# Side-chain swaps in a minibinder against adenylylsulfate kinase

The starting design was a 67-residue helical minibinder modelled against adenylylsulfate kinase from Bacilli. All structures and binding changes described here came from computation, with nothing measured in the laboratory.

Target sequence: MAKILGGSVLKTKVIVISGVTASGKTTLINALSDTVENAYVLSFDDYSIDALPSAPSHAFLLKNFNVAVNLFDITQLMKDFFSVNAQGKFNYIFIDFPFGYLHDDLKPFIDIVIYLKTPLDVCFARQVIRDYSYSQGESIIKWAHNYLNNVRPLFIEHEKNVSASSDYLLDGTHSVDEQIQKLKKLKVI

Starting binder: SMEEYQERLVARLRRLYEGGIIDEEFFNFLAAIVRSKKFANTPAVQGAMERFIERLEAQLEEKLRRQ

The two are predicted to dock like this:
Amino acid sequence: MAKILGGSVLKTKVIVISGVTASGKTTLINALSDTVENAYVLSFDDYSIDALPSAPSHAFLLKNFNVAVNLFDITQLMKDFFSVNAQGKFNYIFIDFPFGYLHDDLKPFIDIVIYLKTPLDVCFARQVIRDYSYSQGESIIKWAHNYLNNVRPLFIEHEKNVSASSDYLLDGTHSVDEQIQKLKKLKVI
Amino acid sequence: SMEEYQERLVARLRRLYEGGIIDEEFFNFLAAIVRSKKFANTPAVQGAMERFIERLEAQLEEKLRRQ
């Protein structure tokens, strides 16, 4: 299918991978990029968007997730997205983006949203192993209290709202190879 | 008219280019999106582009204020 612009040679397929922290998104995206030809990867985390003054409070995200998500200023991500599209070189753009279809600035340009659904106890354990393997026990226990009180309720809200609008769900406990084979069977890639 | 709306957006994009916020190649790409029939027929894309332009205009305003 031709691009919006008559000057583009190839239709770039825009695939968003969503999920909570430690769901396995980065691993899947790296493998997808290695599997297909001419892919470009963009990541929400590369722009420090959650550190910008416009970022919604934790409380607002819990209270009204969809409205709060649209307060994130993703302008620099969008600038790079349009710039990559202007090059016309890529068959795929994979975006590590936590909010699926919920952000109105990106939504109209997305072809497919995949939600990587990983049980929250697995996400908890993965975060401990990844981030706290060399931490003292008191530090880990303090973090676990914060997870129970603040992080987990937000992950529940995230999964509820983001996965509901996603095109496909993947099991985040499956191997990356199993996840890729499922995406091939679904003709996503 | 839609054509007048589209050209007003292109004029805003041109000011961003002249102000050094976007380069010429990027301006040409964005202007072509704005002028396209698909853009004219897709309110969600119109809204997303307007918000993008507004954010870049805020950056231009900040840049000019610091001069």

The binder sat on the target mainly through its second and fourth helices. From helix 2, Phe26, Phe29 and Leu30 gathered around the target's Phe82, joined by Met49 and Phe52 from helix 4. Earlier in helix 4, Ala44, Val45 and Ala48 covered the target's Pro108 and Phe109, while the binder's Arg51 and Arg55 faced the acidic target loop residues Asp73, Asp104 and Asp105. In a binder loop, Ile21 made a backbone hydrogen bond to the target's Lys79.

## Step 1: F52E

F52E appeared to impair predicted binding severely relative to the starting design. The binder's Phe52 had rested against Thr75, Met78, Lys79 and Phe82 along a target helix, and with glutamate there the binder could not be placed reliably. Despite the nearby lysine, this largely nonpolar surface probably offered a carboxylate little to offset the lost ring.

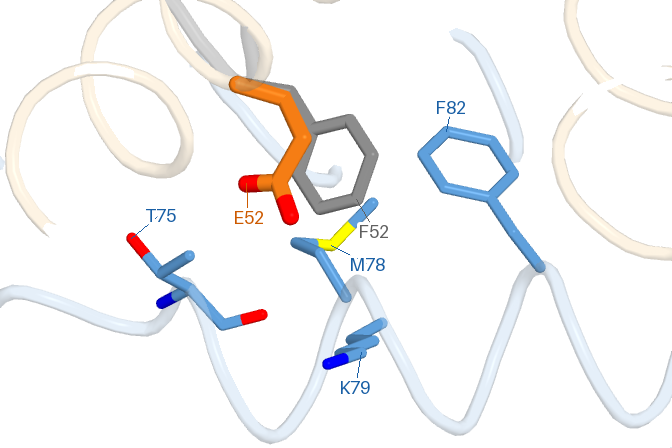
F52E laid onto the earlier pose, with the old side chain gray, the new one orange, and target residues Thr75, Met78, Lys79 and Phe82 blue. Throughout, dashed lines are the polar contacts of just the one model drawn; the text goes by what most predictions agree on, which may be fewer bonds.

## Step 2: L56P

The model indicated that L56P greatly weakened the interface. Leu56, in binder helix 4, had only grazed the target's Thr75, yet its replacement left no dependable binding arrangement. Proline lacks the amide hydrogen needed for helical hydrogen bonding, so the likely cause was distortion of the helix carrying Phe52 and Arg55.

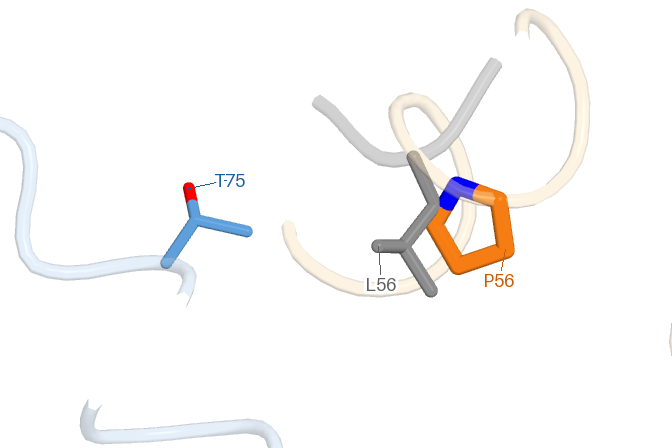
L56P beside the target's Thr75.

## Step 3: F52W

F52W was best thought of as a large downgrade to predicted binding. Tryptophan kept the phenylalanine's target neighbours and added a hydrogen bond to the backbone of Thr75. Elsewhere, the binder's Leu56 closed on that threonine, while its Phe29 lost contact with the target's Phe82. The larger ring may have disturbed the surrounding fit by more than a hydrogen bond could repay.

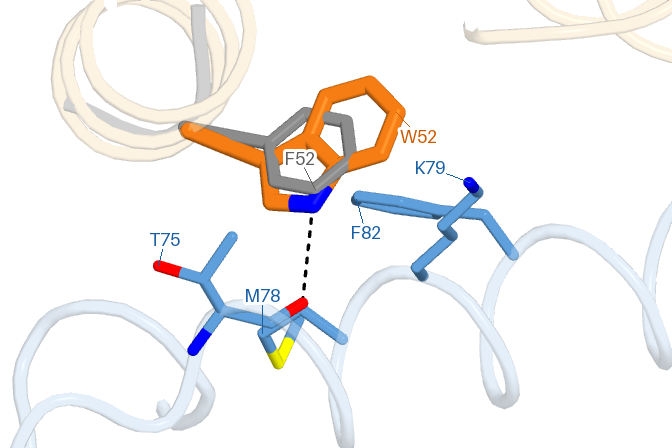
F52W among the target's Thr75, Met78, Lys79 and Phe82.

## Step 4: Q59H

Q59H rendered the binder less potent in the prediction. Gln59, late in binder helix 4, had brushed the target's Thr75 and Gln76, whereas histidine brushed only Gln76. Such faint contacts did not readily explain the loss.

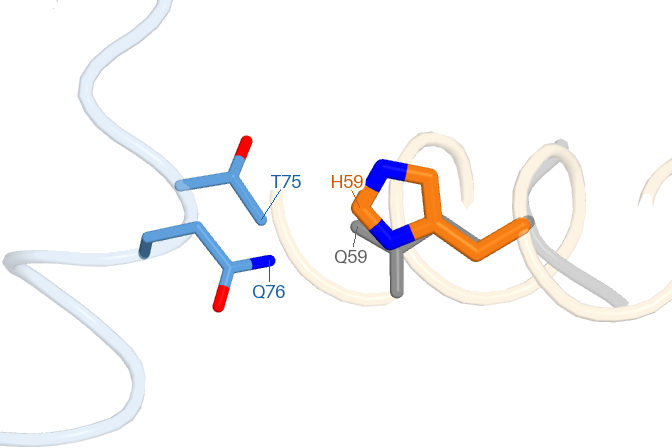
Q59H near the target's Thr75 and Gln76.

## Step 5: R55S

The R55S variant was predicted to leave the binder less able to bind. Its Arg55 had lain against the target's Asp73 and Thr75 and formed salt bridges with Asp73 and Asp105. Serine touched and hydrogen-bonded to Thr75 but reached neither aspartate, suggesting that length and positive charge mattered beside these loops.

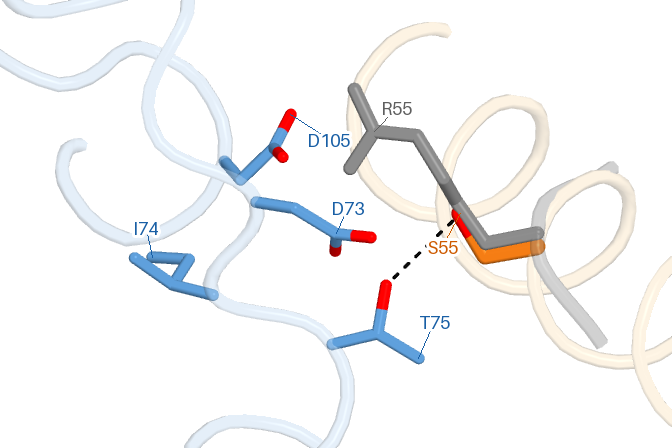
R55S with the target's Asp73, Ile74, Thr75 and Asp105.

## Step 6: Q59R

The effect of Q59R on computed binding, judged against the running best, was a large reduction. The glutamine's light contact with the target's Thr75 and Gln76 gave way to a complex of uncertain geometry. Both replacements at binder position 59 had now fared worse than glutamine, for reasons the contacts left unclear.

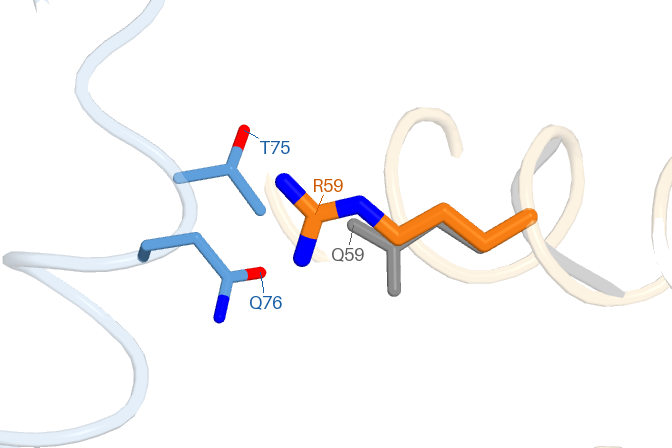
Q59R laid onto the earlier pose, near the target's Thr75 and Gln76.

## Step 7: A32Y and R55A

Together, A32Y and R55A appeared to impair modelled binding sharply. In binder helix 2, Ala32 had touched the target's Leu5, but tyrosine found no consistent partner. The binder's Ala55 retained contact with the target's Thr75 and gave up the salt bridges. That loss echoed R55S, although the damage could not be apportioned between the swaps.

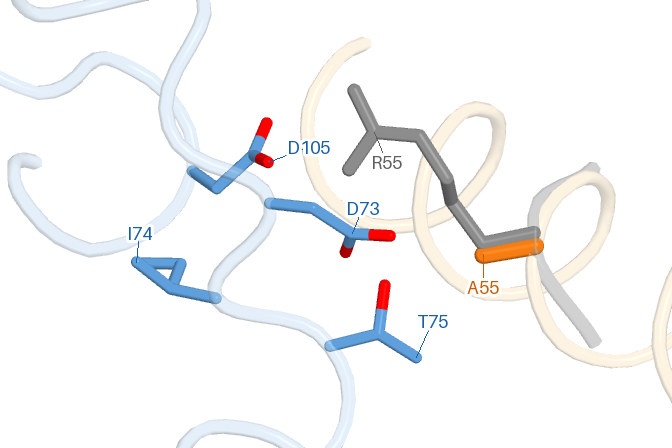
R55A with the target's Asp73, Ile74, Thr75 and Asp105.

## Step 8: A48L

According to the model, A48L weakened the interface drastically. The binder's Ala48 had fitted against the target's Asp105 and Phe109, and the leucine variant had no trustworthy placement. Helix 4 probably approached too closely here to admit a larger, branched side chain.

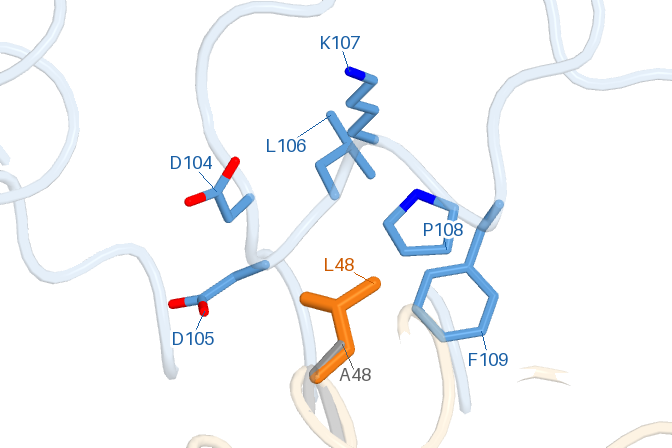
A48L laid onto the earlier pose, beside target residues Asp104 through Phe109.

## Step 9: K38Y and V45E

K38Y with V45E amounted to a major downgrade in predicted binding. Lys38, in binder helix 3, had met the target's Ile4, and Val45 had met its Phe109, but the variant could not be docked with confidence. Placing a negative charge against an aromatic ring was a plausible cause, though neither swap was tested alone. The starting design remained the running best.

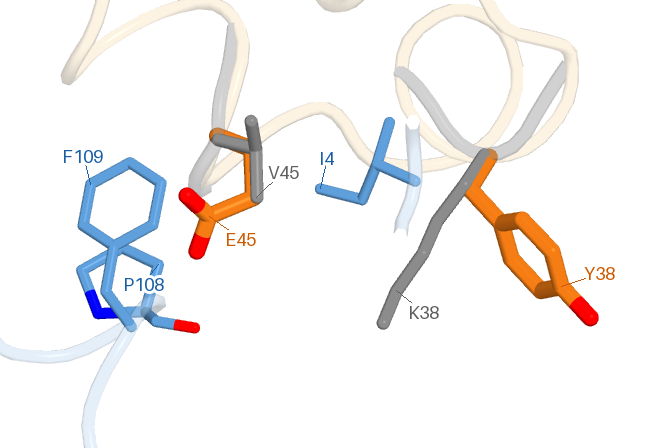
K38Y and V45E laid onto the earlier pose, with the target's Ile4, Pro108 and Phe109.

## Step 10: I33F and R55K

I33F and R55K together rendered the binder more potent in the model. In helix 2, Phe33 kept the isoleucine's contact with the target's Leu5 and also reached Phe109. The binder's Lys55 stayed against the target's Asp73 and Thr75, without the arginine's salt bridges in this structure. The added aromatic contact may have helped while lysine preserved the charge, but the gain belonged to the pair. Both swaps were carried forward.

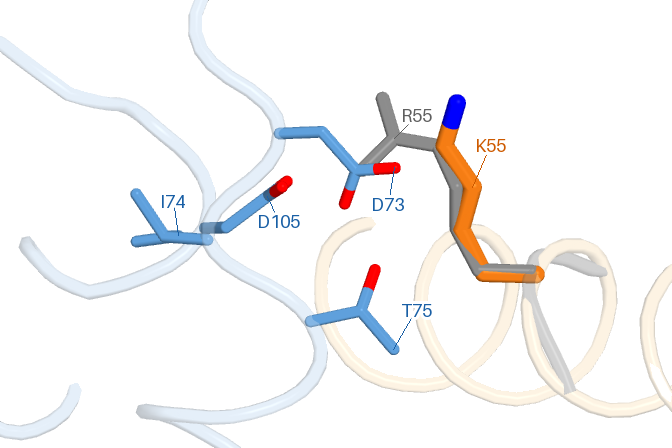
R55K with the target's Asp73, Ile74, Thr75 and Asp105.

## Step 11: V45M

The V45M variant was expected to bind better than the new running best. Valine at this binder position had touched only the target's Phe109, whereas methionine spanned Pro108 as well. Its longer, flexible, nonpolar chain apparently covered the patch more fully. V45M joined the running best.

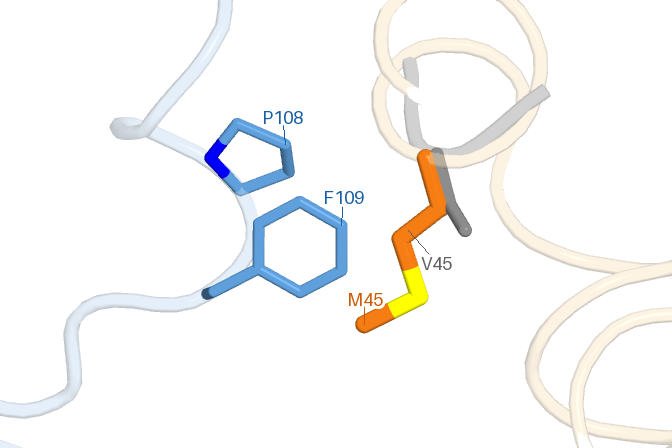
V45M against the target's Pro108 and Phe109.

## Step 12: A32E

Judged against the running best, the predicted effect of A32E was about neutral. The binder's Ala32 now lay against the target's Ile4, and glutamate merely skimmed Ile4 and Leu5. At this edge of the interface, the charge could presumably remain in water. Alanine was retained.

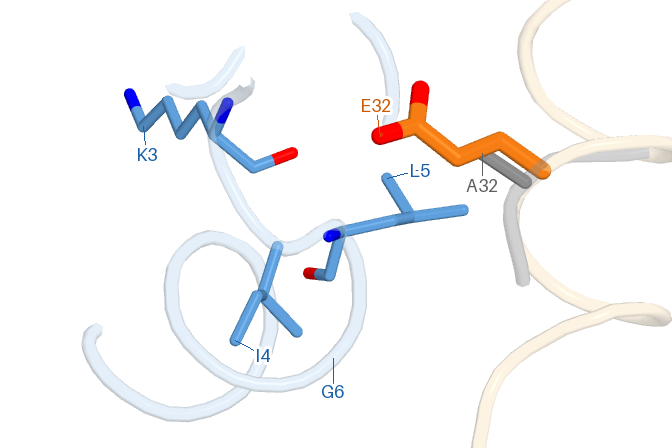
A32E near the target's Lys3, Ile4, Leu5 and Gly6.

## Step 13: A44E

A44E appeared to have little effect on computed binding. Like alanine, glutamate leaned on the target's Pro108, and the binder's Phe29 picked up a contact with the target's Leu10. Position 44 thus seemed to have more room than position 48, a helical turn away. The swap was not kept.

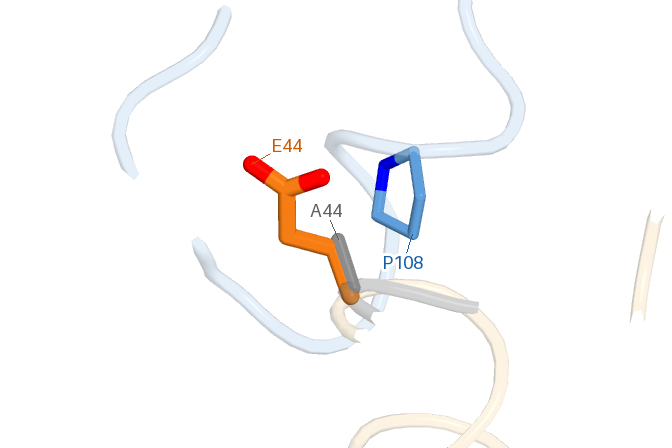
A44E beside the target's Pro108.

## Step 14: F29Y and K55R

The model suggested that F29Y with K55R left the interface about as strong as before. The binder's Tyr29 kept contact with the target's Phe82, Asn85 and Ala86 but lost Ile4 and Val9. In the running best, Lys55 had by now formed a salt bridge to the target's Asp73; arginine paired with Asp105 instead and still touched Thr75. Each swap may have been neutral, or their effects may have cancelled. Neither was carried forward.

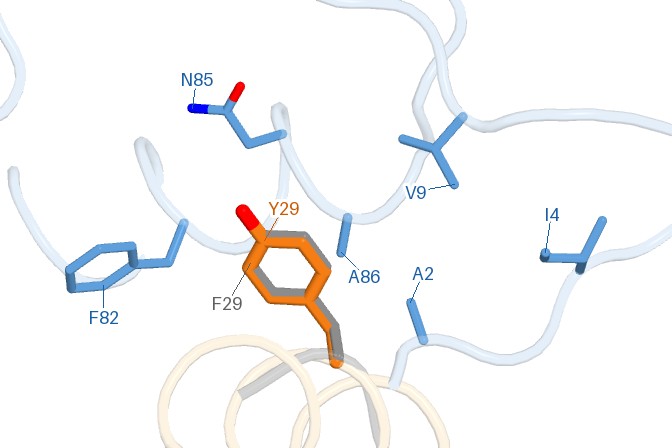
F29Y with the target's Ala2, Ile4, Val9, Phe82, Asn85 and Ala86.

## Step 15: F26L

F26L could be regarded as an upgrade to predicted binding. In binder helix 2, Phe26 had contacted the target's Lys79, Phe82 and Ser83, whereas leucine met only Phe82. However, the binder's Glu25 now reached the target's Ala86 and Gln87, and its Leu56 settled against Thr75. The smaller side chain may have let both helices seat more closely. The swap was kept.

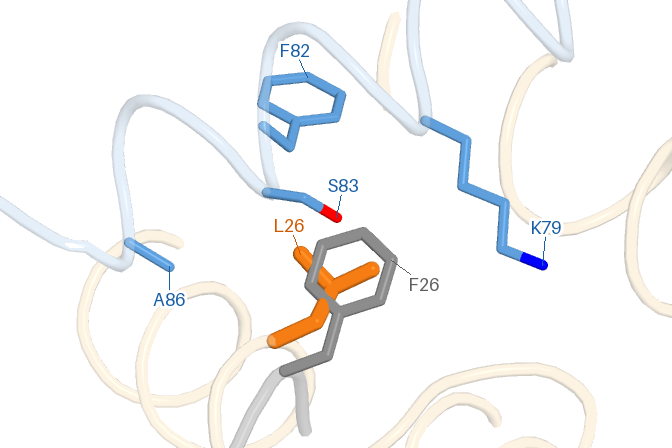
F26L among the target's Lys79, Phe82, Ser83 and Ala86.

## The design with F26L, I33F, V45M and R55K

The best design overall combined these swaps. It ranked far above the start, and its interface was predicted with confidence.

Final binder: SMEEYQERLVARLRRLYEGGIIDEELFNFLAAFVRSKKFANTPAMQGAMERFIEKLEAQLEEKLRRQ

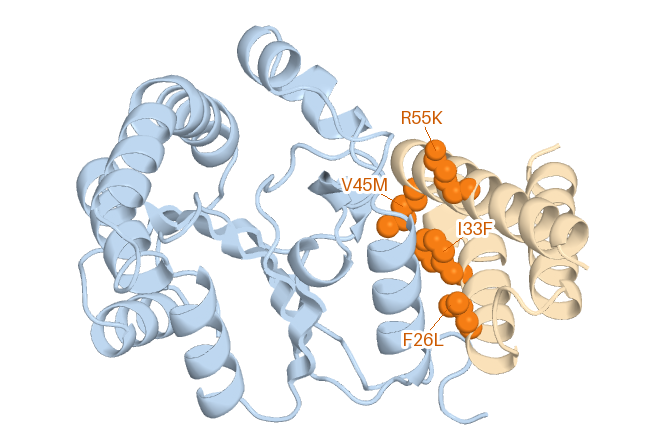
The final complex, with the target pale blue, the binder pale orange, and the side chains changed by F26L, I33F, V45M and R55K as orange spheres.

## What the target wanted from a binder

The predictions favored well-fitted nonpolar side chains over two target patches. Around Phe82, these were the binder's Leu26, Leu30, Met49 and Phe52, with Phe29 nearby on the target's Asn85 and Ala86. Extra bulk could hurt, since leucine outperformed phenylalanine at 26 and phenylalanine outperformed tryptophan at 52. Over the target's Pro108 and Phe109, the favored binder residues were methionine at 45, a small alanine at 48 and phenylalanine at 33, the last tested only alongside R55K.

Beside the acidic loops, the predictions favored a long, positive side chain at binder position 55. Arg51, never varied, held the target's Asp105 and the backbone of Asp104. Glutamine was preferred at binder position 59, where it hydrogen-bonded to the target's Gln76 in the final model.

Glutamate was tolerated at binder positions 32 and 44. The predictions argued against it at 52 and possibly 45, and against leucine at 48, short neutral residues at 55 and proline at 56 within helix 4.